# Tuning an antibody Fv against a CoA-binding protein

Target, a CoA-binding protein from Flavobacteriaceae (possibly one domain of it): MCKTLVFGASLKSNRYSNLAVNRLVENGFETQAFGIKPGTISTIKVTENLGEIANIDIVTLYMRSELQKKYYKEIVGLQPQTVIFNPGTENVEFYDILRENNIEVLVACTLVLLSTRQYGCK

Starting antibody Fv: VH: QVQLQESGPGLVKPSETLSLTCTVSGGSISSEMHSDTWIRQSPGKGLEWIGHIINNVITYYNPSLKSRLTISIDTSKTQFSLKLSSVTAADTAIYYCVRTYDRTRETIWGQGTMVTVSS VL: DIQMTQSPSSLSASVGDRVTITCQASQDIDDIVNWYQQKPGKAPKLLIYDATKLQTGVPSRFSGSGSGTDFTFTISSLQPEDIATYFCQHADLKTQAFGGGTKVEIK

The two are predicted to dock like this:
Amino acid sequence: MCKTLVFGASLKSNRYSNLAVNRLVENGFETQAFGIKPGTISTIKVTENLGEIANIDIVTLYMRSELQKKYYKEIVGLQPQTVIFNPGTENVEFYDILRENNIEVLVACTLVLLSTRQYGCK
Amino acid sequence: QVQLQESGPGLVKPSETLSLTCTVSGGSISSEMHSDTWIRQSPGKGLEWIGHIINNVITYYNPSLKSRLTISIDTSKTQFSLKLSSVTAADTAIYYCVRTYDRTRETIWGQGTMVTVSS
Amino acid sequence: DIQMTQSPSSLSASVGDRVTITCQASQDIDDIVNWYQQKPGKAPKLLIYDATKLQTGVPSRFSGSGSGTDFTFTISSLQPEDIATYFCQHADLKTQAFGGGTKVEIK
């Protein structure tokens, strides 16, 4: 199983990023979460400190393109295999940066990938 | 601007299947994460959640209706549907389709369609 | 399964009055509560989401408060166009529930 970072995780159970954390854990993926408010989703602690996060294979973005700009260097520095851009998070500038650093860009919905058994590492 | 329109027969006989379709127009097919919901309103029960589809793939149903209920989607026609089997007079209501966008919490209701269950 | 208990079922108030409507959830639902206005023959219109946040285009005389199990909706100065039925709703991604509604009339 590959390790996933949910980037832009919400503590609120009416948000897709919250459901994504729960669904990743339910499907047996090792999961970390980064968000603006620290707390817990299921068994997963949400940290506001990226320095606590390491050994990530997949980053799934739940953050709009304007906010992503603040984190380009940090996300590239994690050296994931893949960054997933969920609907509404598309960012052509970031696609180019990721590809220049040999990181795969996947424009897809994480919840769809999990539900259709397409989620995982190479 | 996104709009929702319910369609289907207004009269259904007891024990038959109620079948409704919601057509979504005026929006981008995959630009934003959303949930598509069926809600009904009757004088006896007020507003009642029937069920919904999250981002075209994950369904959750009201447990009281689950044994009779199917919600499905046709992404090629930007439609989602409701089938409720074995209907009785208790299923007479105005049926609404509703879309909620995850990021903005924008919530868009159809205008509603009256369904009467009568012999 | 979550139940929302809304009160009162109806009220009458004069123009300019402060109107307060309450909802109680059967369990802790954080702040995941919406408030709707419904006029006769129309679909409900969202006014407040996440217990306190005003939907775009909604007048500031409408407000919401609460967290956990107890929620309040307030019209600070009732206007004639505010005659409607008001509903609370809990709506997370797995389940939804509505309050029974409060009919607001002018007198």

The site combines a basic target loop, Lys12 to Arg15, with helical residues Tyr16, Leu19, Arg23, Leu111, Val112 and Ser115. Loop residues Tyr62, Arg64, Asn86 to Thr89 and Cys109 complete it. At the start, the heavy chain (HC) surrounds target Tyr16, while the light chain (LC) mainly faces the basic loop.

Antibody residues carry HC or LC and are numbered sequentially along each chain; unprefixed residues are the target's. Each design makes swaps in the incumbent, the best design so far, and is compared with it. Every structure and binding outcome here is computed rather than measured.

## 1. What does HC p.Arg105Gln + LC p.Asp30Val do?

The pair is predicted to be helpful and becomes the incumbent. In CDR-H3, HC Arg105 hydrogen-bonds to the Asn14 backbone but puts a positive charge beside Arg15. Neutral HC Gln105 still bonds to Asn14 and rests against Arg15, plausibly with less repulsion. LC position 30, in CDR-L1, makes no lasting target contact either way, though its contribution cannot be separated out.

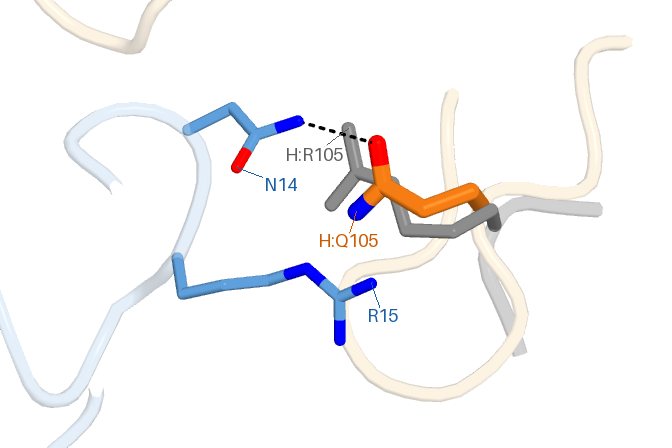
HC p.Arg105Gln is shown with Asn14 and Arg15, the old side chain in gray, the new in orange and target residues in blue. Only one of the repeated predictions is pictured each time, with dashes for its possible hydrogen bonds; only those that persist from model to model count as bonds in the text.

## 2. How does HC p.Ile54Arg + LC p.Ala91Arg + LC p.Leu93Phe fare?

This design is predicted to be very harmful and is dropped. In the incumbent, HC Ile54 (CDR-H2) and LC Leu93 (CDR-L3) both lie against Tyr16 and Leu19, while LC Ala91 grazes Asn14. The variant cannot be placed reliably on the target. Added bulk and positive charge near a basic loop may be responsible, but no single swap can be blamed.

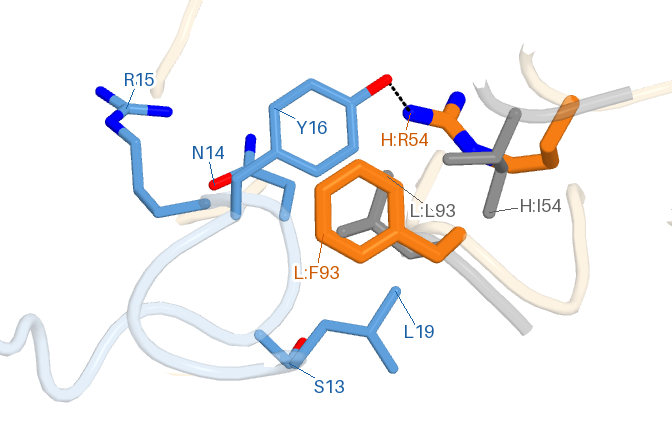
LC p.Leu93Phe and HC p.Ile54Arg are shown with Ser13, Asn14, Arg15, Tyr16 and Leu19.

## 3. What follows from HC p.Arg103Leu?

The swap is predicted to be helpful and is carried forward. HC Arg103, in CDR-H3, sits near the like charge of Arg64, whereas leucine nestles against Arg64 and Gly88. An arginine's stem offers nonpolar surface, so leucine probably replaces repulsion with useful packing.

Elsewhere, HC Met33 gains a backbone hydrogen bond with Pro87, and HC Tyr60 bonds to Arg23. LC Asp50 loses its bond to Asn14, and LC Lys94 its salt bridge with Glu26.

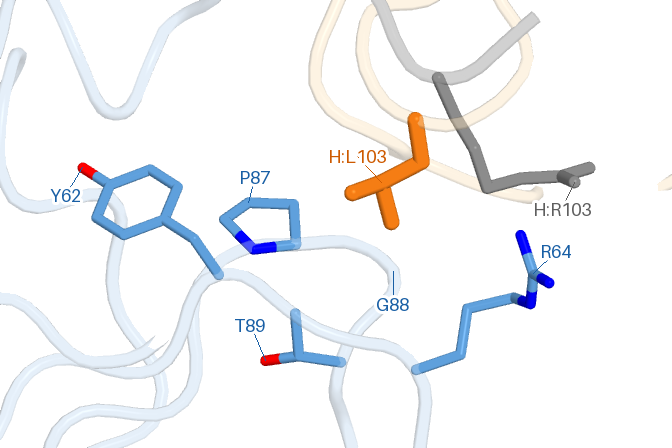
HC p.Arg103Leu is shown with Tyr62, Arg64, Pro87, Gly88 and Thr89.

## 4. What is the effect of HC p.Glu32Ile + HC p.Tyr60Ile?

The prediction is harmful, so the incumbent stays. HC position 32, in CDR-H1, only brushes Pro87 and Gly88 with either residue. In CDR-H2, HC Tyr60 hydrogen-bonds to Arg23, which the shorter, nonpolar isoleucine scarcely reaches. That lost bond is a plausible cause, although the swaps are not tested separately.

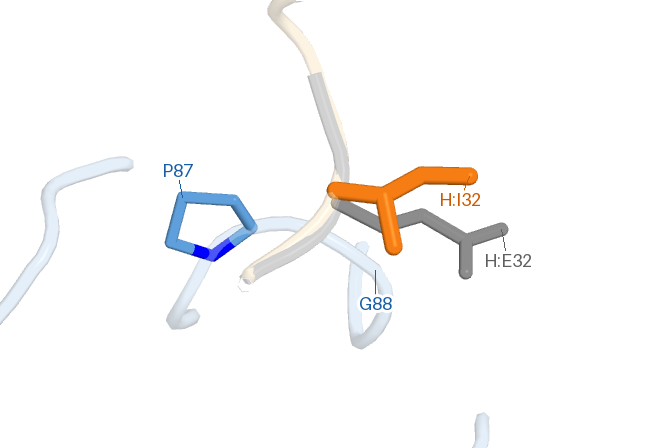
HC p.Glu32Ile is shown with Pro87 and Gly88.

## 5. How does HC p.Leu103Arg + HC p.Gln105Arg compare?

Restoring both CDR-H3 arginines is predicted to be harmful, and the design is set aside. HC Arg103 still touches Arg64 but gives up leucine's contact with Gly88. HC Arg105 bonds to the Asn14 backbone, yet again brings like charge to Arg15. The hydrogen bonds from HC Met33 to Pro87 and HC Tyr60 to Arg23 disappear. Together with designs 1 and 3, this suggests that neutral side chains better suit these arginine neighbors.

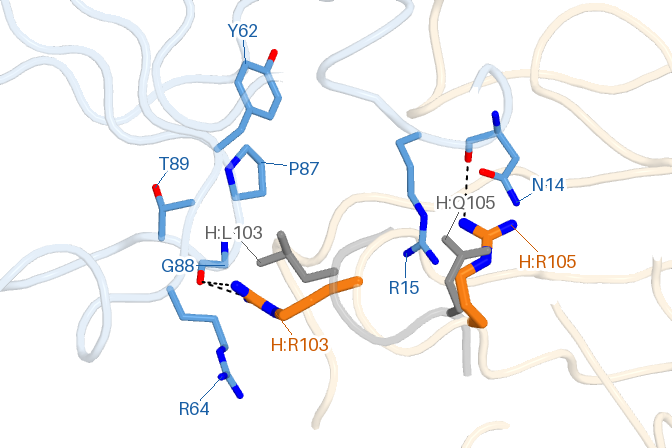
HC p.Leu103Arg and HC p.Gln105Arg are shown with Asn14, Arg15, Tyr62, Arg64, Pro87, Gly88 and Thr89.

## 6. What comes of HC p.Ser35Asn + HC p.Leu103Met + LC p.Asp92Ser?

The trio is predicted to be harmless, but with no clear gain the incumbent remains. In CDR-H1, HC Asn35 hydrogen-bonds to Tyr16, which serine only skims. HC Met103 lies along Met63, Arg64 and Thr89 instead of Arg64 and Gly88. In CDR-L3, LC Ser92 still touches Ser13 but loses aspartate's bond to it and its contact with Asn14. HC Met33 also loses its backbone bond with Pro87, so gains and losses may cancel.

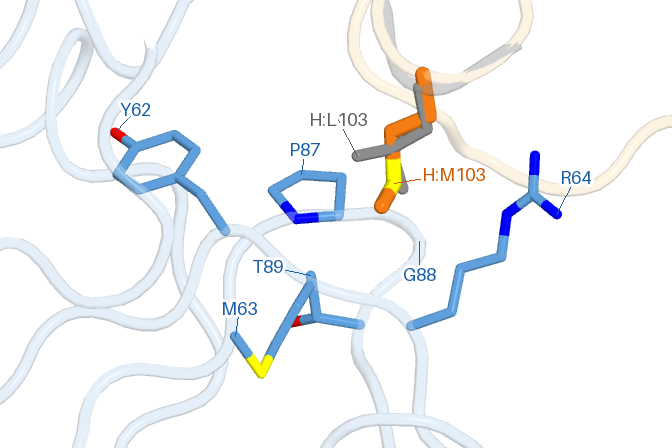
HC p.Leu103Met is shown with Tyr62, Met63, Arg64, Pro87, Gly88 and Thr89.

## 7. What does LC p.Asp31Arg + LC p.Asp92Thr do?

These swaps are predicted to be strongly harmful and are discarded. LC Asp31, in CDR-L1, lightly touches Lys12, and LC Asp92 engages Ser13 and Asn14. Neither replacement holds a stable contact, and the HC bonds to Pro87 and Arg23 go too. Since design 6 tolerates losing LC Asp92, the charge reversal near Lys12 is a reasonable suspect, though branched threonine may also fit poorly.

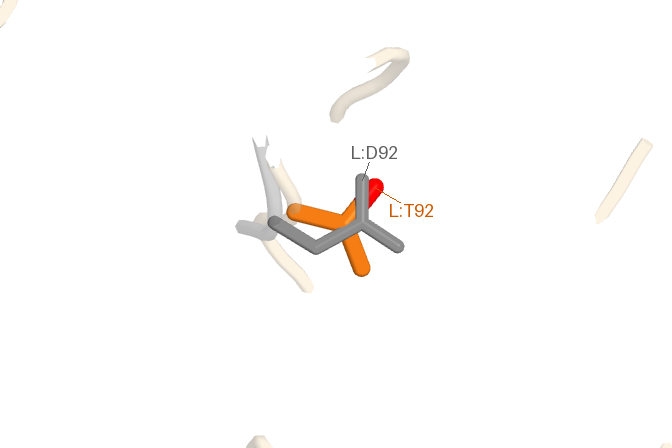
LC p.Asp92Thr is shown with the old binder laid onto the new pose and no target residue close enough to draw.

## 8. How does HC p.Ser31Val + LC p.Asp50Phe + LC p.Asp92Glu fare?

A very harmful result is predicted, leaving the incumbent in place. Beforehand, HC Ser31 (CDR-H1) grazes Pro87, LC Asp50 (CDR-L2) sits loosely by Lys12, Asn14 and Arg15, and LC Asp92 bonds to Ser13. Afterward, no trustworthy binding geometry emerges. An aromatic ring replacing an acid beside the basic loop could be costly, but the other swaps may share the blame.

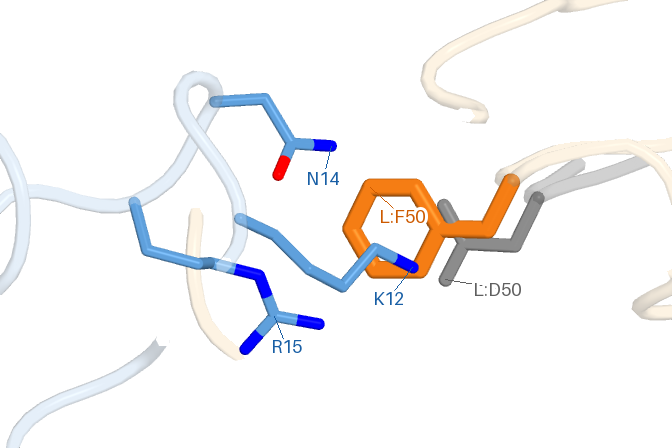
LC p.Asp50Phe is shown with Lys12, Asn14 and Arg15, the variant laid onto the earlier design's pose.

## 9. What follows from HC p.Ile54Gln + HC p.Ile58Thr + LC p.Ala91Ser?

The combination is predicted to be harmful and is not kept. In CDR-H2, HC Gln54 preserves isoleucine's contact with Tyr16, but HC Thr58 loses the hold on Leu111 and Ser115. Neighboring HC Val57 lets go of Val112. LC Ser91 adds a bond to Asn14 through its backbone, while LC Asp92 loses packing against Ser13 and Asn14. Reduced nonpolar coverage of the helix carrying Leu111 may outweigh the new bond.

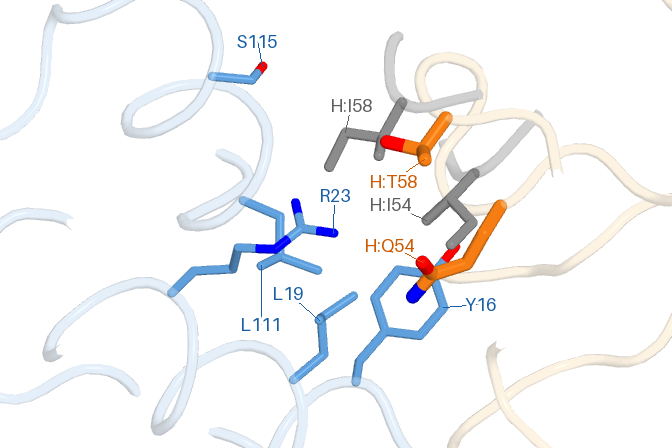
HC p.Ile54Gln and HC p.Ile58Thr are shown with Tyr16, Leu19, Arg23, Leu111 and Ser115.

## 10. What is the effect of HC p.Asn55Val + LC p.Asp50Glu + LC p.Asp92His?

This set is predicted to be helpful, making it the new incumbent. In CDR-H2, HC Asn55 touches only Tyr16, while valine also meets nonpolar Cys109 and Val112. LC Glu50, longer than the loosely placed aspartate, forms salt bridges with Lys12 and Arg15 and a hydrogen bond to Asn14. LC His92 keeps the bond to Ser13 but not the Asn14 contact. Better packing and charge pairing could both contribute, even though LC Lys53 now lies near the like charge of Arg15.

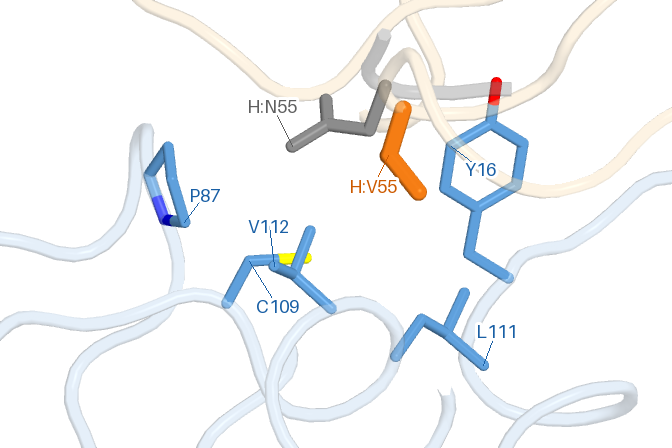
HC p.Asn55Val is shown with Tyr16, Pro87, Cys109, Leu111 and Val112.

## 11. How does HC p.Met33Leu compare?

Leucine is predicted to be harmful here, so methionine stays. HC Met33, in CDR-H1, fits among Tyr16, Tyr62, Asn86 and Pro87 and shares a backbone hydrogen bond with Pro87. Leucine keeps most of that packing and adds Cys109, but loses Asn86 and the bond. Methionine's flexible, unbranched chain probably matches this space better.

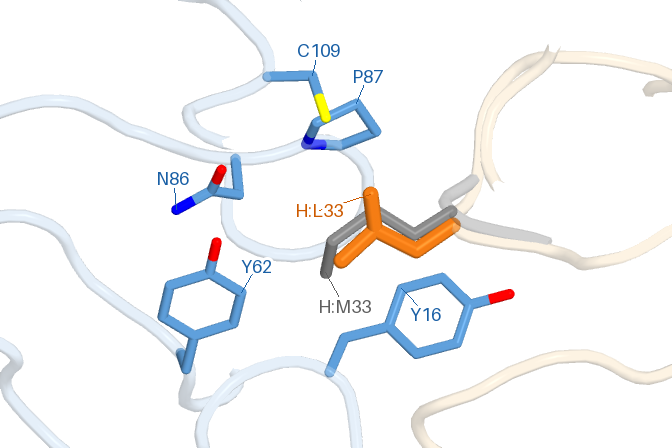
HC p.Met33Leu is shown with Tyr16, Tyr62, Asn86, Pro87 and Cys109.

## 12. What comes of HC p.Ser31Thr?

Threonine is predicted to be harmless, with no real gain, and the incumbent is retained. Both residues make only glancing contact with Pro87, so the extra methyl group apparently has little to act on at this edge of CDR-H1.

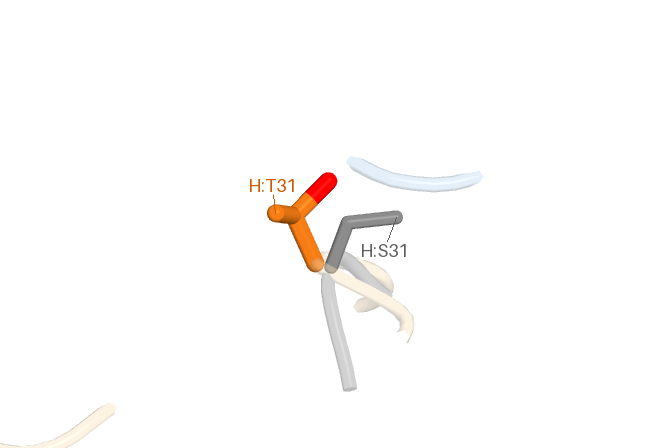
HC p.Ser31Thr is shown with no target residue close enough to draw.

## 13. What does HC p.Glu32Tyr + HC p.Tyr60Asp + LC p.Asp31Glu do?

The design is predicted to be severely harmful and is dropped. HC Tyr32 still touches Gly88 but forfeits the salt bridge that HC Glu32 makes with Arg64 in this incumbent. HC Asp60 loses tyrosine's bond to Arg23, despite its complementary charge. LC Glu31 only skims Lys12 and Lys37, whereas aspartate forms a salt bridge with Lys12.

CDR-H2 gains bonds to Arg23 and Ser115, but HC Ser35 and HC Val55 lose contacts with Tyr16, and HC Met33 its bond with Pro87. Side-chain reach seems to matter alongside charge, though the individual effects remain unresolved.

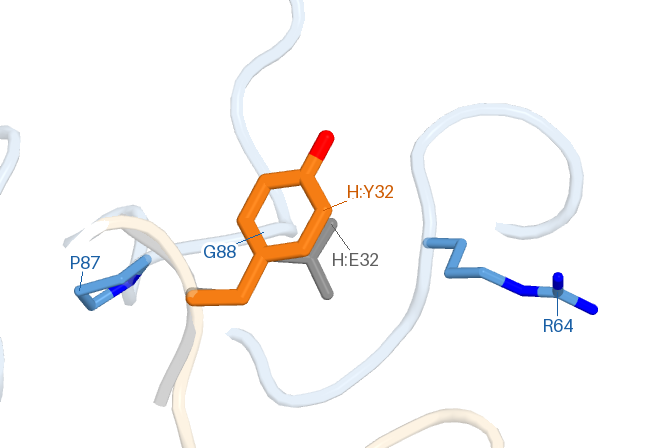
HC p.Glu32Tyr is shown with Arg64, Pro87 and Gly88.

## 14. How does HC p.Asp102Pro + HC p.Gln105Gly + LC p.Glu50Gln fare?

These swaps are predicted to be very harmful and are not adopted. In the incumbent's CDR-H3, HC Asp102 hydrogen-bonds to Arg15 and the Tyr16 backbone, and HC Gln105 to Asn14. LC Glu50 pairs with Lys12 and Arg15. The variant's placement is too uncertain to read contacts from. Proline and glycine may reshape CDR-H3, while glutamine removes a charge facing the basic loop.

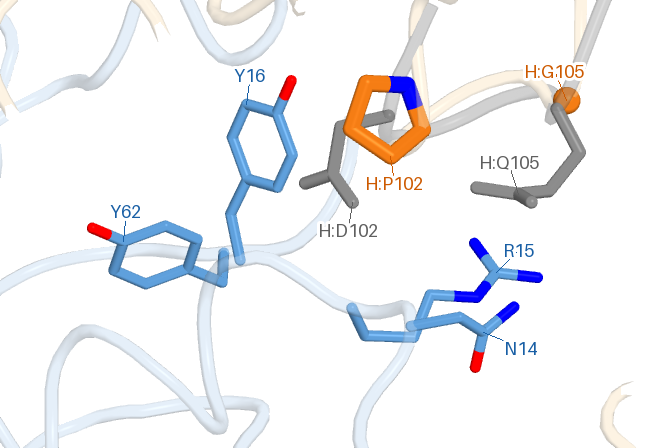
HC p.Asp102Pro and HC p.Gln105Gly are shown with Asn14, Arg15, Tyr16 and Tyr62, the variant laid onto the earlier design's pose.

## What this target wants

Design 10 is the overall best, predicted to be far better than the start, with a confidently modelled interface. It carries HC p.Asn55Val + HC p.Arg103Leu + HC p.Arg105Gln + LC p.Asp30Val + LC p.Asp50Glu + LC p.Asp92His.

Final sequence: VH: QVQLQESGPGLVKPSETLSLTCTVSGGSISSEMHSDTWIRQSPGKGLEWIGHIIVNVITYYNPSLKSRLTISIDTSKTQFSLKLSSVTAADTAIYYCVRTYDLTQETIWGQGTMVTVSS VL: DIQMTQSPSSLSASVGDRVTITCQASQDIVDIVNWYQQKPGKAPKLLIYEATKLQTGVPSRFSGSGSGTDFTFTISSLQPEDIATYFCQHAHLKTQAFGGGTKVEIK

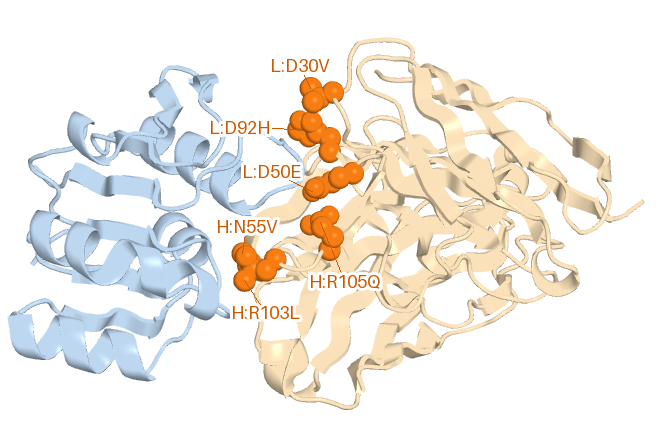
The whole final complex is shown with the target in pale blue, the binder in pale orange and side chains that differ from the start as orange spheres.

The predictions favor nonpolar side chains around Tyr16 and the surface spanning Cys109 to Val112: HC Met33, HC Ile54, HC Val55, HC Val57, HC Ile58 and LC Leu93. They favor acids of suitable reach opposite basic residues, with LC Asp31 at Lys12, LC Glu50 at Lys12 and Arg15, and HC Glu32 at Arg64. Hydrogen bonds from HC Asp102, HC Gln105, HC Tyr60 and LC His92 complete the interface.

Single swaps give the firmest support, favoring leucine over arginine at HC 103 and methionine over leucine at HC 33; the other preferences are inferred from grouped swaps and contacts. The predictions argue against adding positive charge near Lys12, Arg15 or Arg64, removing the acids that face them, replacing HC Tyr60, or making the CDR-H2 isoleucines polar.